# Minibinder mutations against a Burkholderiales 4'-phosphopantetheinyl transferase

Target, 4'-phosphopantetheinyl transferase from Burkholderiales: MLSTPNREPHAQRWSRAQGNAPYNPRPPSLAATLPPRLRAHGVATLAWPQGRNVHVWRLDLRDMGADAVALLDAAETERAQRFVYAHDWRRYVAAHAWLRRILGAYLGVPSQQLRFATGAYGKPVLLQALRGAGQAPLCFNLSHSKDLALIAVTAGIEVGVDIEAVRGDLPGPDLAAGVLSATELDELAQCAAPDHADTFVGCWTRKEACLKALGIGLRLEPRALHVGLRTQRQTVQVDGAAAPIDITPLPAPSGYCAALAAVGGFAHIEPQDAAHQPEWRT

Starting minibinder: MFTDRERRIIRRFPRRRRRAFLRRYDYIRRRYHDMDDLDFYLKLLFLAFRRYFGDDADRILRRFLRRRF

All structures and binding outcomes were computed, and none was measured.

## 1. D36N/F40M/L47Q/R66Y

In the starting template, binder D36 formed a salt bridge with target R91, F40 lay against target E164, R167 and W204, and L47 against target G178, W204, L218 and P222. Binder R66 grazed target R79.

Introducing D36N/F40M/L47Q/R66Y gave a large decline in predicted binding. The pose shifted and Y66 reached target F83, but N36 lacked the salt bridge, M40 made only light contact and Q47 left target W204. Losing both charge pairing and hydrophobic contact probably contributed.

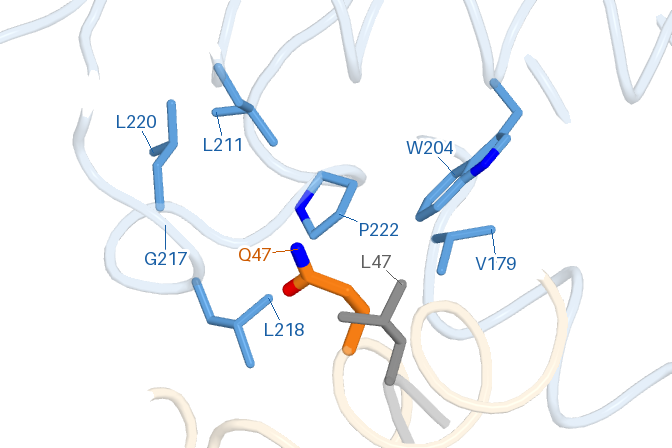
L47Q near target W204, L218 and P222, with the old side chain gray, the new one orange and target residues blue. Throughout, dashed lines are the polar contacts of just the one model drawn; the text counts only contacts that most of the models share.

## 2. Y41H/R51P/L61K

Binder Y41 rested on target R167 and D169, hydrogen-bonding to the latter's backbone. Binder L61 touched target L218, while R51 had no consistent partner.

The Y41H/R51P/L61K variant, modelled with the target, seemed no different as a binder, and the template was kept. H41 and K61 retained only faint contacts. New packing of P51 on target R223 and binder L65 on target L218 may have compensated.

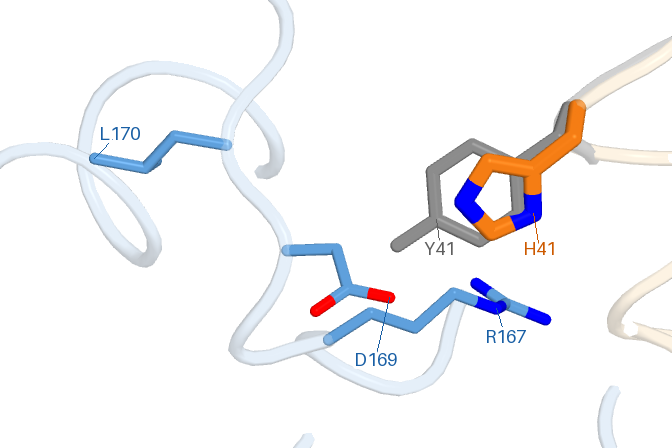
Y41H beside target R167, D169 and L170.

## 3. D34G/D36K/Y41R/A57M

Binder D34 paired with target R91 and K146, and D36 with target R91. Binder Y41 lay on target R167 and D169, and A57 brushed target L218.

The D34G/D36K/Y41R/A57M mutant looked like a large step backward in the prediction. The pose moved, and although R41 paired with target D169, the salt bridges from binder positions 34 and 36 vanished, as did that between binder D37 and target K146. Replacing two acids beside a basic patch, one with lysine, was the likely cost.

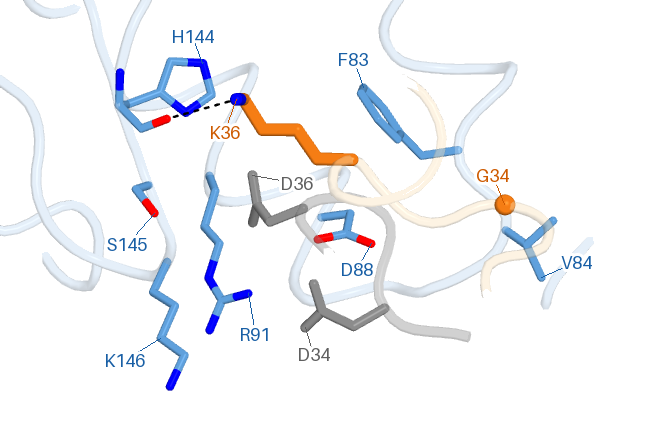
D36K and D34G near target D88, R91 and K146.

## 4. L44I/L47G/R66D/F69R

Binder L44 sat against target P171, F200 and W204, and L47 against target G178, W204, L218 and P222. Binder R66 only skimmed target R79, and F69 had no stable contact.

Introducing L44I/L47G/R66D/F69R improved predicted binding, and this design became the template. In a shifted pose, I44 added target V179 to its hydrophobic partners, while D66 formed salt bridges with target R79 and R82. G47 made little contact and R69 nothing lasting. Glycine may have let the helix settle differently, but no mutation was tested alone.

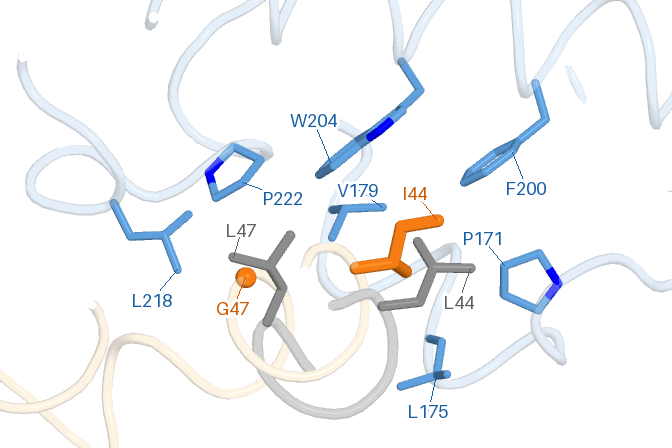
L44I and L47G among target P171, V179, F200, W204 and L218.

## 5. M35R/R50A/L61K

Binder M35 lay against target F83 and D88. Binder R50 hydrogen-bonded to the backbone of target L218 and R219, and L61 now barely reached target L218.

Modelled in complex, the M35R/R50A/L61K variant was seemingly a stronger binder and replaced the template. R35 kept methionine's contacts, A50 and K61 rested on target L218, and binder D34 gained contacts with target Y85 and H87. Arginine may have suited the acidic target D88, although it formed no salt bridge and approached target R79. The contacts did not clearly explain the gain.

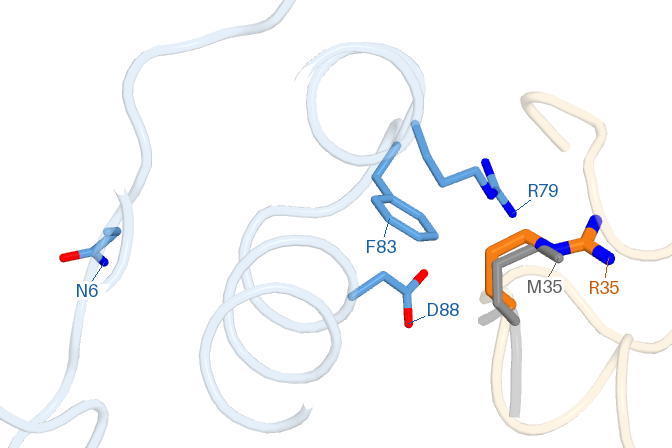
M35R near target R79, F83 and D88.

## 6. D36Y/F46Y/A57V/L65F

Binder D36 now formed salt bridges with target K146 and R167. Binder F46 grazed target L218, A57 rested on it, and the L65 backbone hydrogen-bonded to target R79.

The D36Y/F46Y/A57V/L65F mutant looked far weaker in the prediction. Y36 hydrogen-bonded to target H144 but lost both salt bridges, F65 traded target R79 for F83, and Y46 and V57 changed little. As in designs 1 and 3, the missing charge at binder position 36 was a plausible cause.

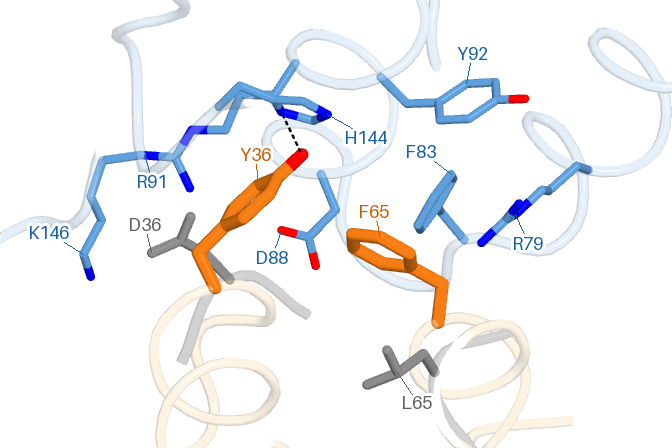
D36Y and L65F near target R79, F83, H144 and K146.

## 7. R35N/F46L/R62N

Binder R35 contacted target F83 and D88, and F46 brushed target L218. Binder R62 lay on target G122 and hydrogen-bonded to the target Y121 backbone.

Introducing R35N/F46L/R62N lowered predicted binding. N35 and L46 largely preserved their contacts, whereas N62 lost the hydrogen bond. Asparagine was probably too short to reach that loop, and losing positive charge near target D88 may also have mattered.

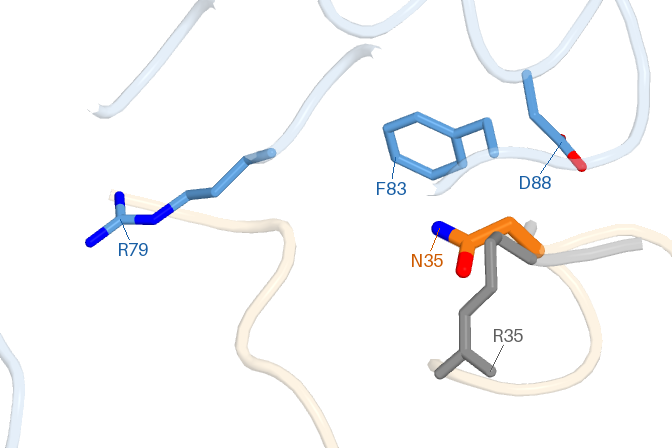
R35N beside target R79, F83 and D88.

## 8. I44H/G47Q/D66Q

Binder I44 occupied the patch formed by target P171, V179, F200 and W204. Binder G47 made only glancing contacts, and D66 paired with target R79 and R82.

The modelled I44H/G47Q/D66Q variant appeared to be a much weaker binder. H44 and Q47 hydrogen-bonded to target W204 and E208, respectively, but H44 left target P171 and V179, and Q66 lost both salt bridges. The new polar bonds apparently could not replace hydrophobic fit and charge pairing.

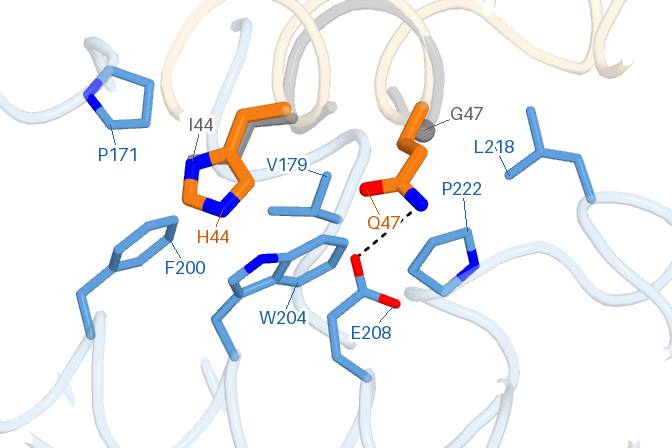
I44H and G47Q near target V179, F200, W204 and E208.

## 9. Y32H/D37Q/F40Y/F49I

Binder Y32 hydrogen-bonded to target D169, and D37 paired with target K146 and R167. Binder F40 lay on target E164 and R167, while F49 skimmed target L175.

The Y32H/D37Q/F40Y/F49I mutant was predicted to be a major setback. Y40 kept phenylalanine's contacts, but H32 and I49 disengaged and Q37 lost its salt bridges. Binder R31 also released target D169. Weakened polar anchoring along this target loop was the likely explanation.

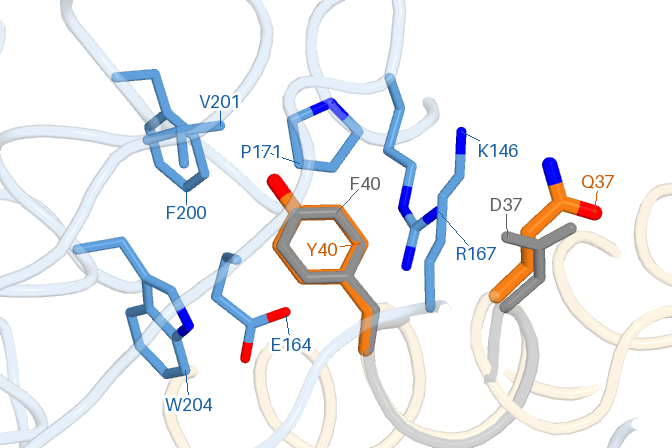
F40Y and D37Q near target K146, E164 and R167.

## 10. A57L/K61H/R68V

Binder A57 and K61 both rested on target L218, and binder R68 touched target V84.

Introducing A57L/K61H/R68V reduced predicted binding. L57 and H61 stayed on target L218, while V68 moved to target R82 and F83. Binder H33 and D34 lost their packing on target Y85, suggesting a disturbance of that loop contact, though the cause remained unclear.

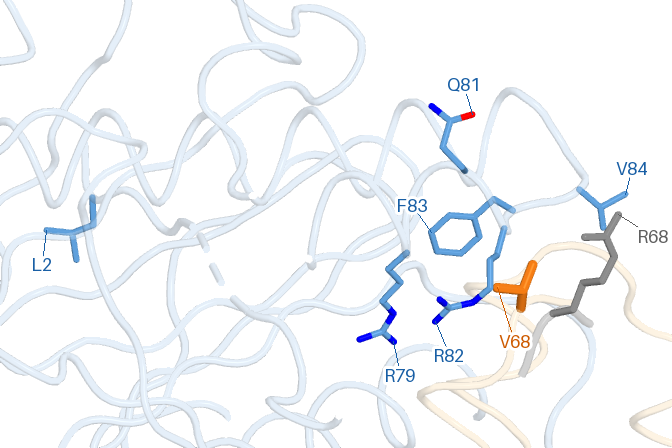
R68V near target R82, F83 and V84.

## 11. Y32A/Y41S/A50L

Binder Y32 and Y41 both hydrogen-bonded to target D169, and Y41 also lay on target R167 and P171. Binder A50 touched target L218.

In the model, the Y32A/Y41S/A50L variant seemed a weaker binder. Both hydrogen bonds disappeared, S41 kept only target P171, and L50 added target E221. Binder Y27 picked up the target D169 backbone, but this apparently did not offset the removal of two aromatic rings.

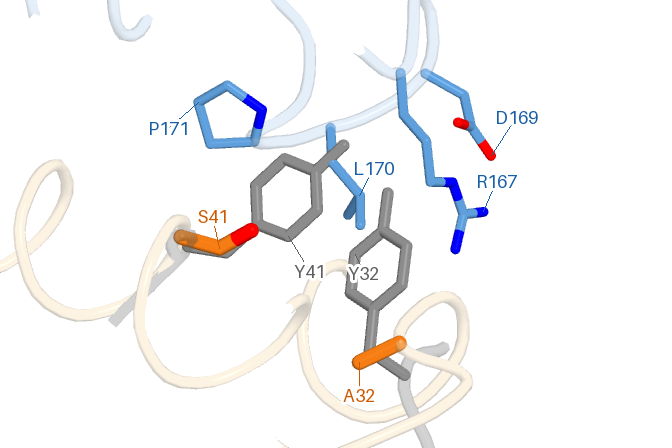
Y41S and Y32A beside target R167, D169 and P171.

## 12. R35E/A57E/D66R

Binder R35 lay against target F83 and D88, A57 against target L218, and D66 paired with target R79 and R82.

The R35E/A57E/D66R mutant looked much worse in the prediction. E57 still touched target L218, but E35 placed negative charge beside target D88, and R66 faced target R79 with both salt bridges gone. Repulsion at the two reversed charges was the probable reason.

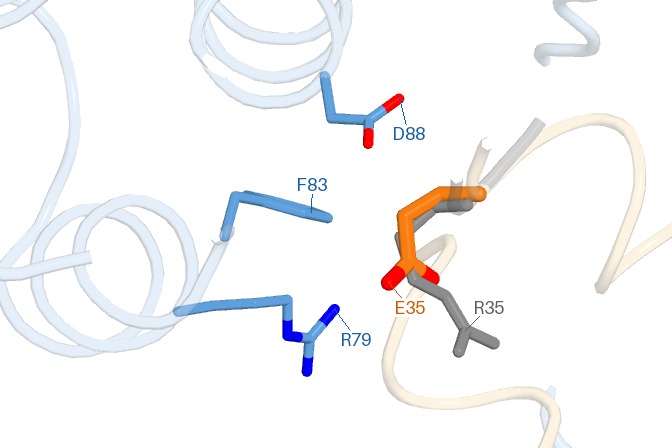
R35E near target R79, F83 and D88.

## 13. A20Y/K43Y/K61R/R67M

Binder A20 had no regular partner, K43 grazed target E164 and W204, and K61 touched target L218. The binder R67 backbone hydrogen-bonded to target R79.

Introducing A20Y/K43Y/K61R/R67M brought a decline in predicted binding. Y20 reached target D174 and L175, Y43 engaged target W204 and E208, R61 stayed on target L218, and M67 moved to target F83 and H144. Binder R24 lost its salt bridge with target D174, so the added contacts may have displaced more useful ones.

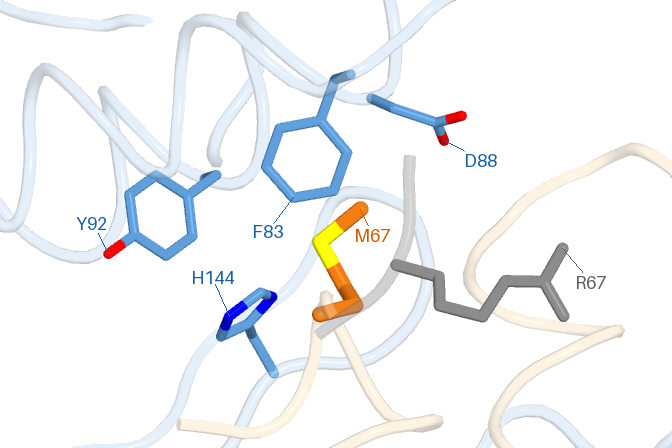
R67M near target F83 and H144, with the old binder laid onto the new pose.

## 14. Y41N/G47K/R68I/R69F

Binder Y41 contacted target R167, D169 and P171, while G47 lightly touched the surface around target L218 and P222. Binder R68 lay on target V84, which R69 only brushed.

The Y41N/G47K/R68I/R69F variant was seemingly a weaker binder when modelled. K47 packed on target W204 and paired with target E208, but N41 and I68 disengaged and F69 made only faint contacts. The lost packing probably outweighed the new salt bridge.

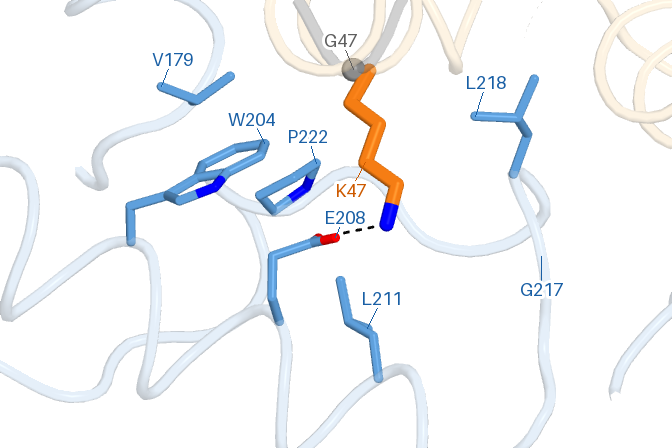
G47K among target W204, E208, L218 and P222.

## 15. I44F/K61Q/R67M/R68F

Binder I44 sat on target P171, V179, F200 and W204, and K61 on target L218. The binder R67 backbone bonded to target R79, and R68 touched target V84.

The I44F/K61Q/R67M/R68F mutant looked like a step backward in the prediction. F44 and Q61 kept the same partners, but M67 and F68 detached, and binder R62 and L65 lost hydrogen bonds to target Y121 and R79. This pointed more to a loosened binder C-terminus than to phenylalanine at position 44.

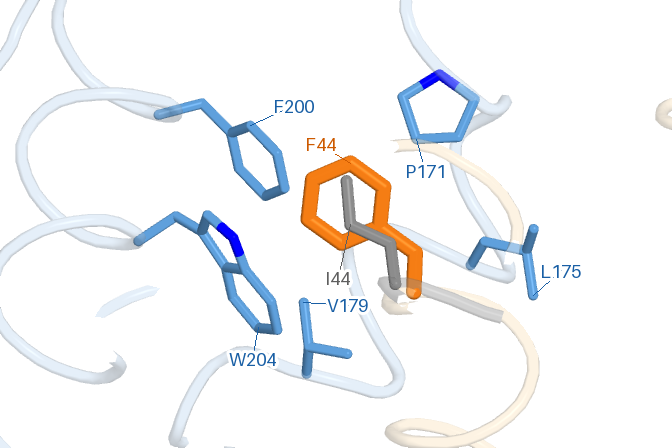
I44F against target P171, V179, F200 and W204.

## Final design and target preferences

Design 5 was the best overall, with a confidently predicted interface and far better computed binding than the start. It carried M35R/L44I/L47G/R50A/L61K/R66D/F69R.

Final sequence: MFTDRERRIIRRFPRRRRRAFLRRYDYIRRRYHDRDDLDFYLKILFGAFARYFGDDADRIKRRFLDRRR

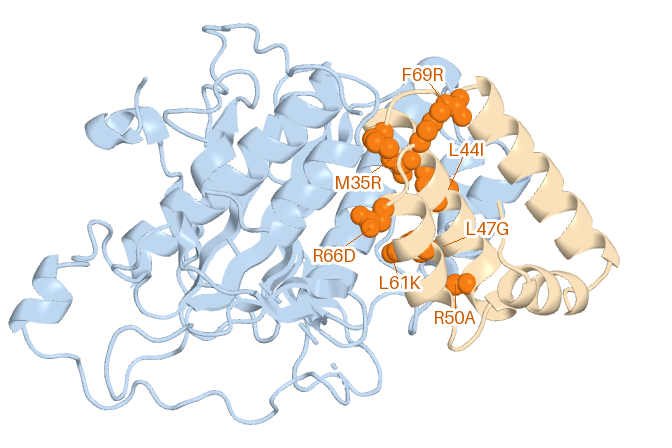
The whole final complex, with the target pale blue, the binder pale orange and side chains that differ from the start as orange spheres.

Because mutations always came in groups, preferences at single positions remained inferences. The predictions favored aspartates at binder positions 36 and 37, facing target K146 and R167, and at 66, facing target R79 and R82. They also favored isoleucine at binder 44 on the hydrophobic patch of target P171, V179, F200 and W204, with glycine at nearby binder 47.

Around target R167 and D169, the preferred binder kept aromatic Y32, F40 and Y41, although histidine at 41 was tolerated in one combination. Binder R24 and R31 paired with target D174 and D169, R35 lay beside target D88, and R62 reached target Y121. Alanines at binder 50 and 57 and lysine at 61 sufficed against target L218.

The predictions disfavored designs that neutralized or reversed the three aspartates, put an acid beside target D88, or placed histidine on the hydrophobic patch. Designs replacing binder R67 or R68 with hydrophobic residues also fared worse, and extra contacts from larger side chains offered no predicted benefit when existing anchors were lost.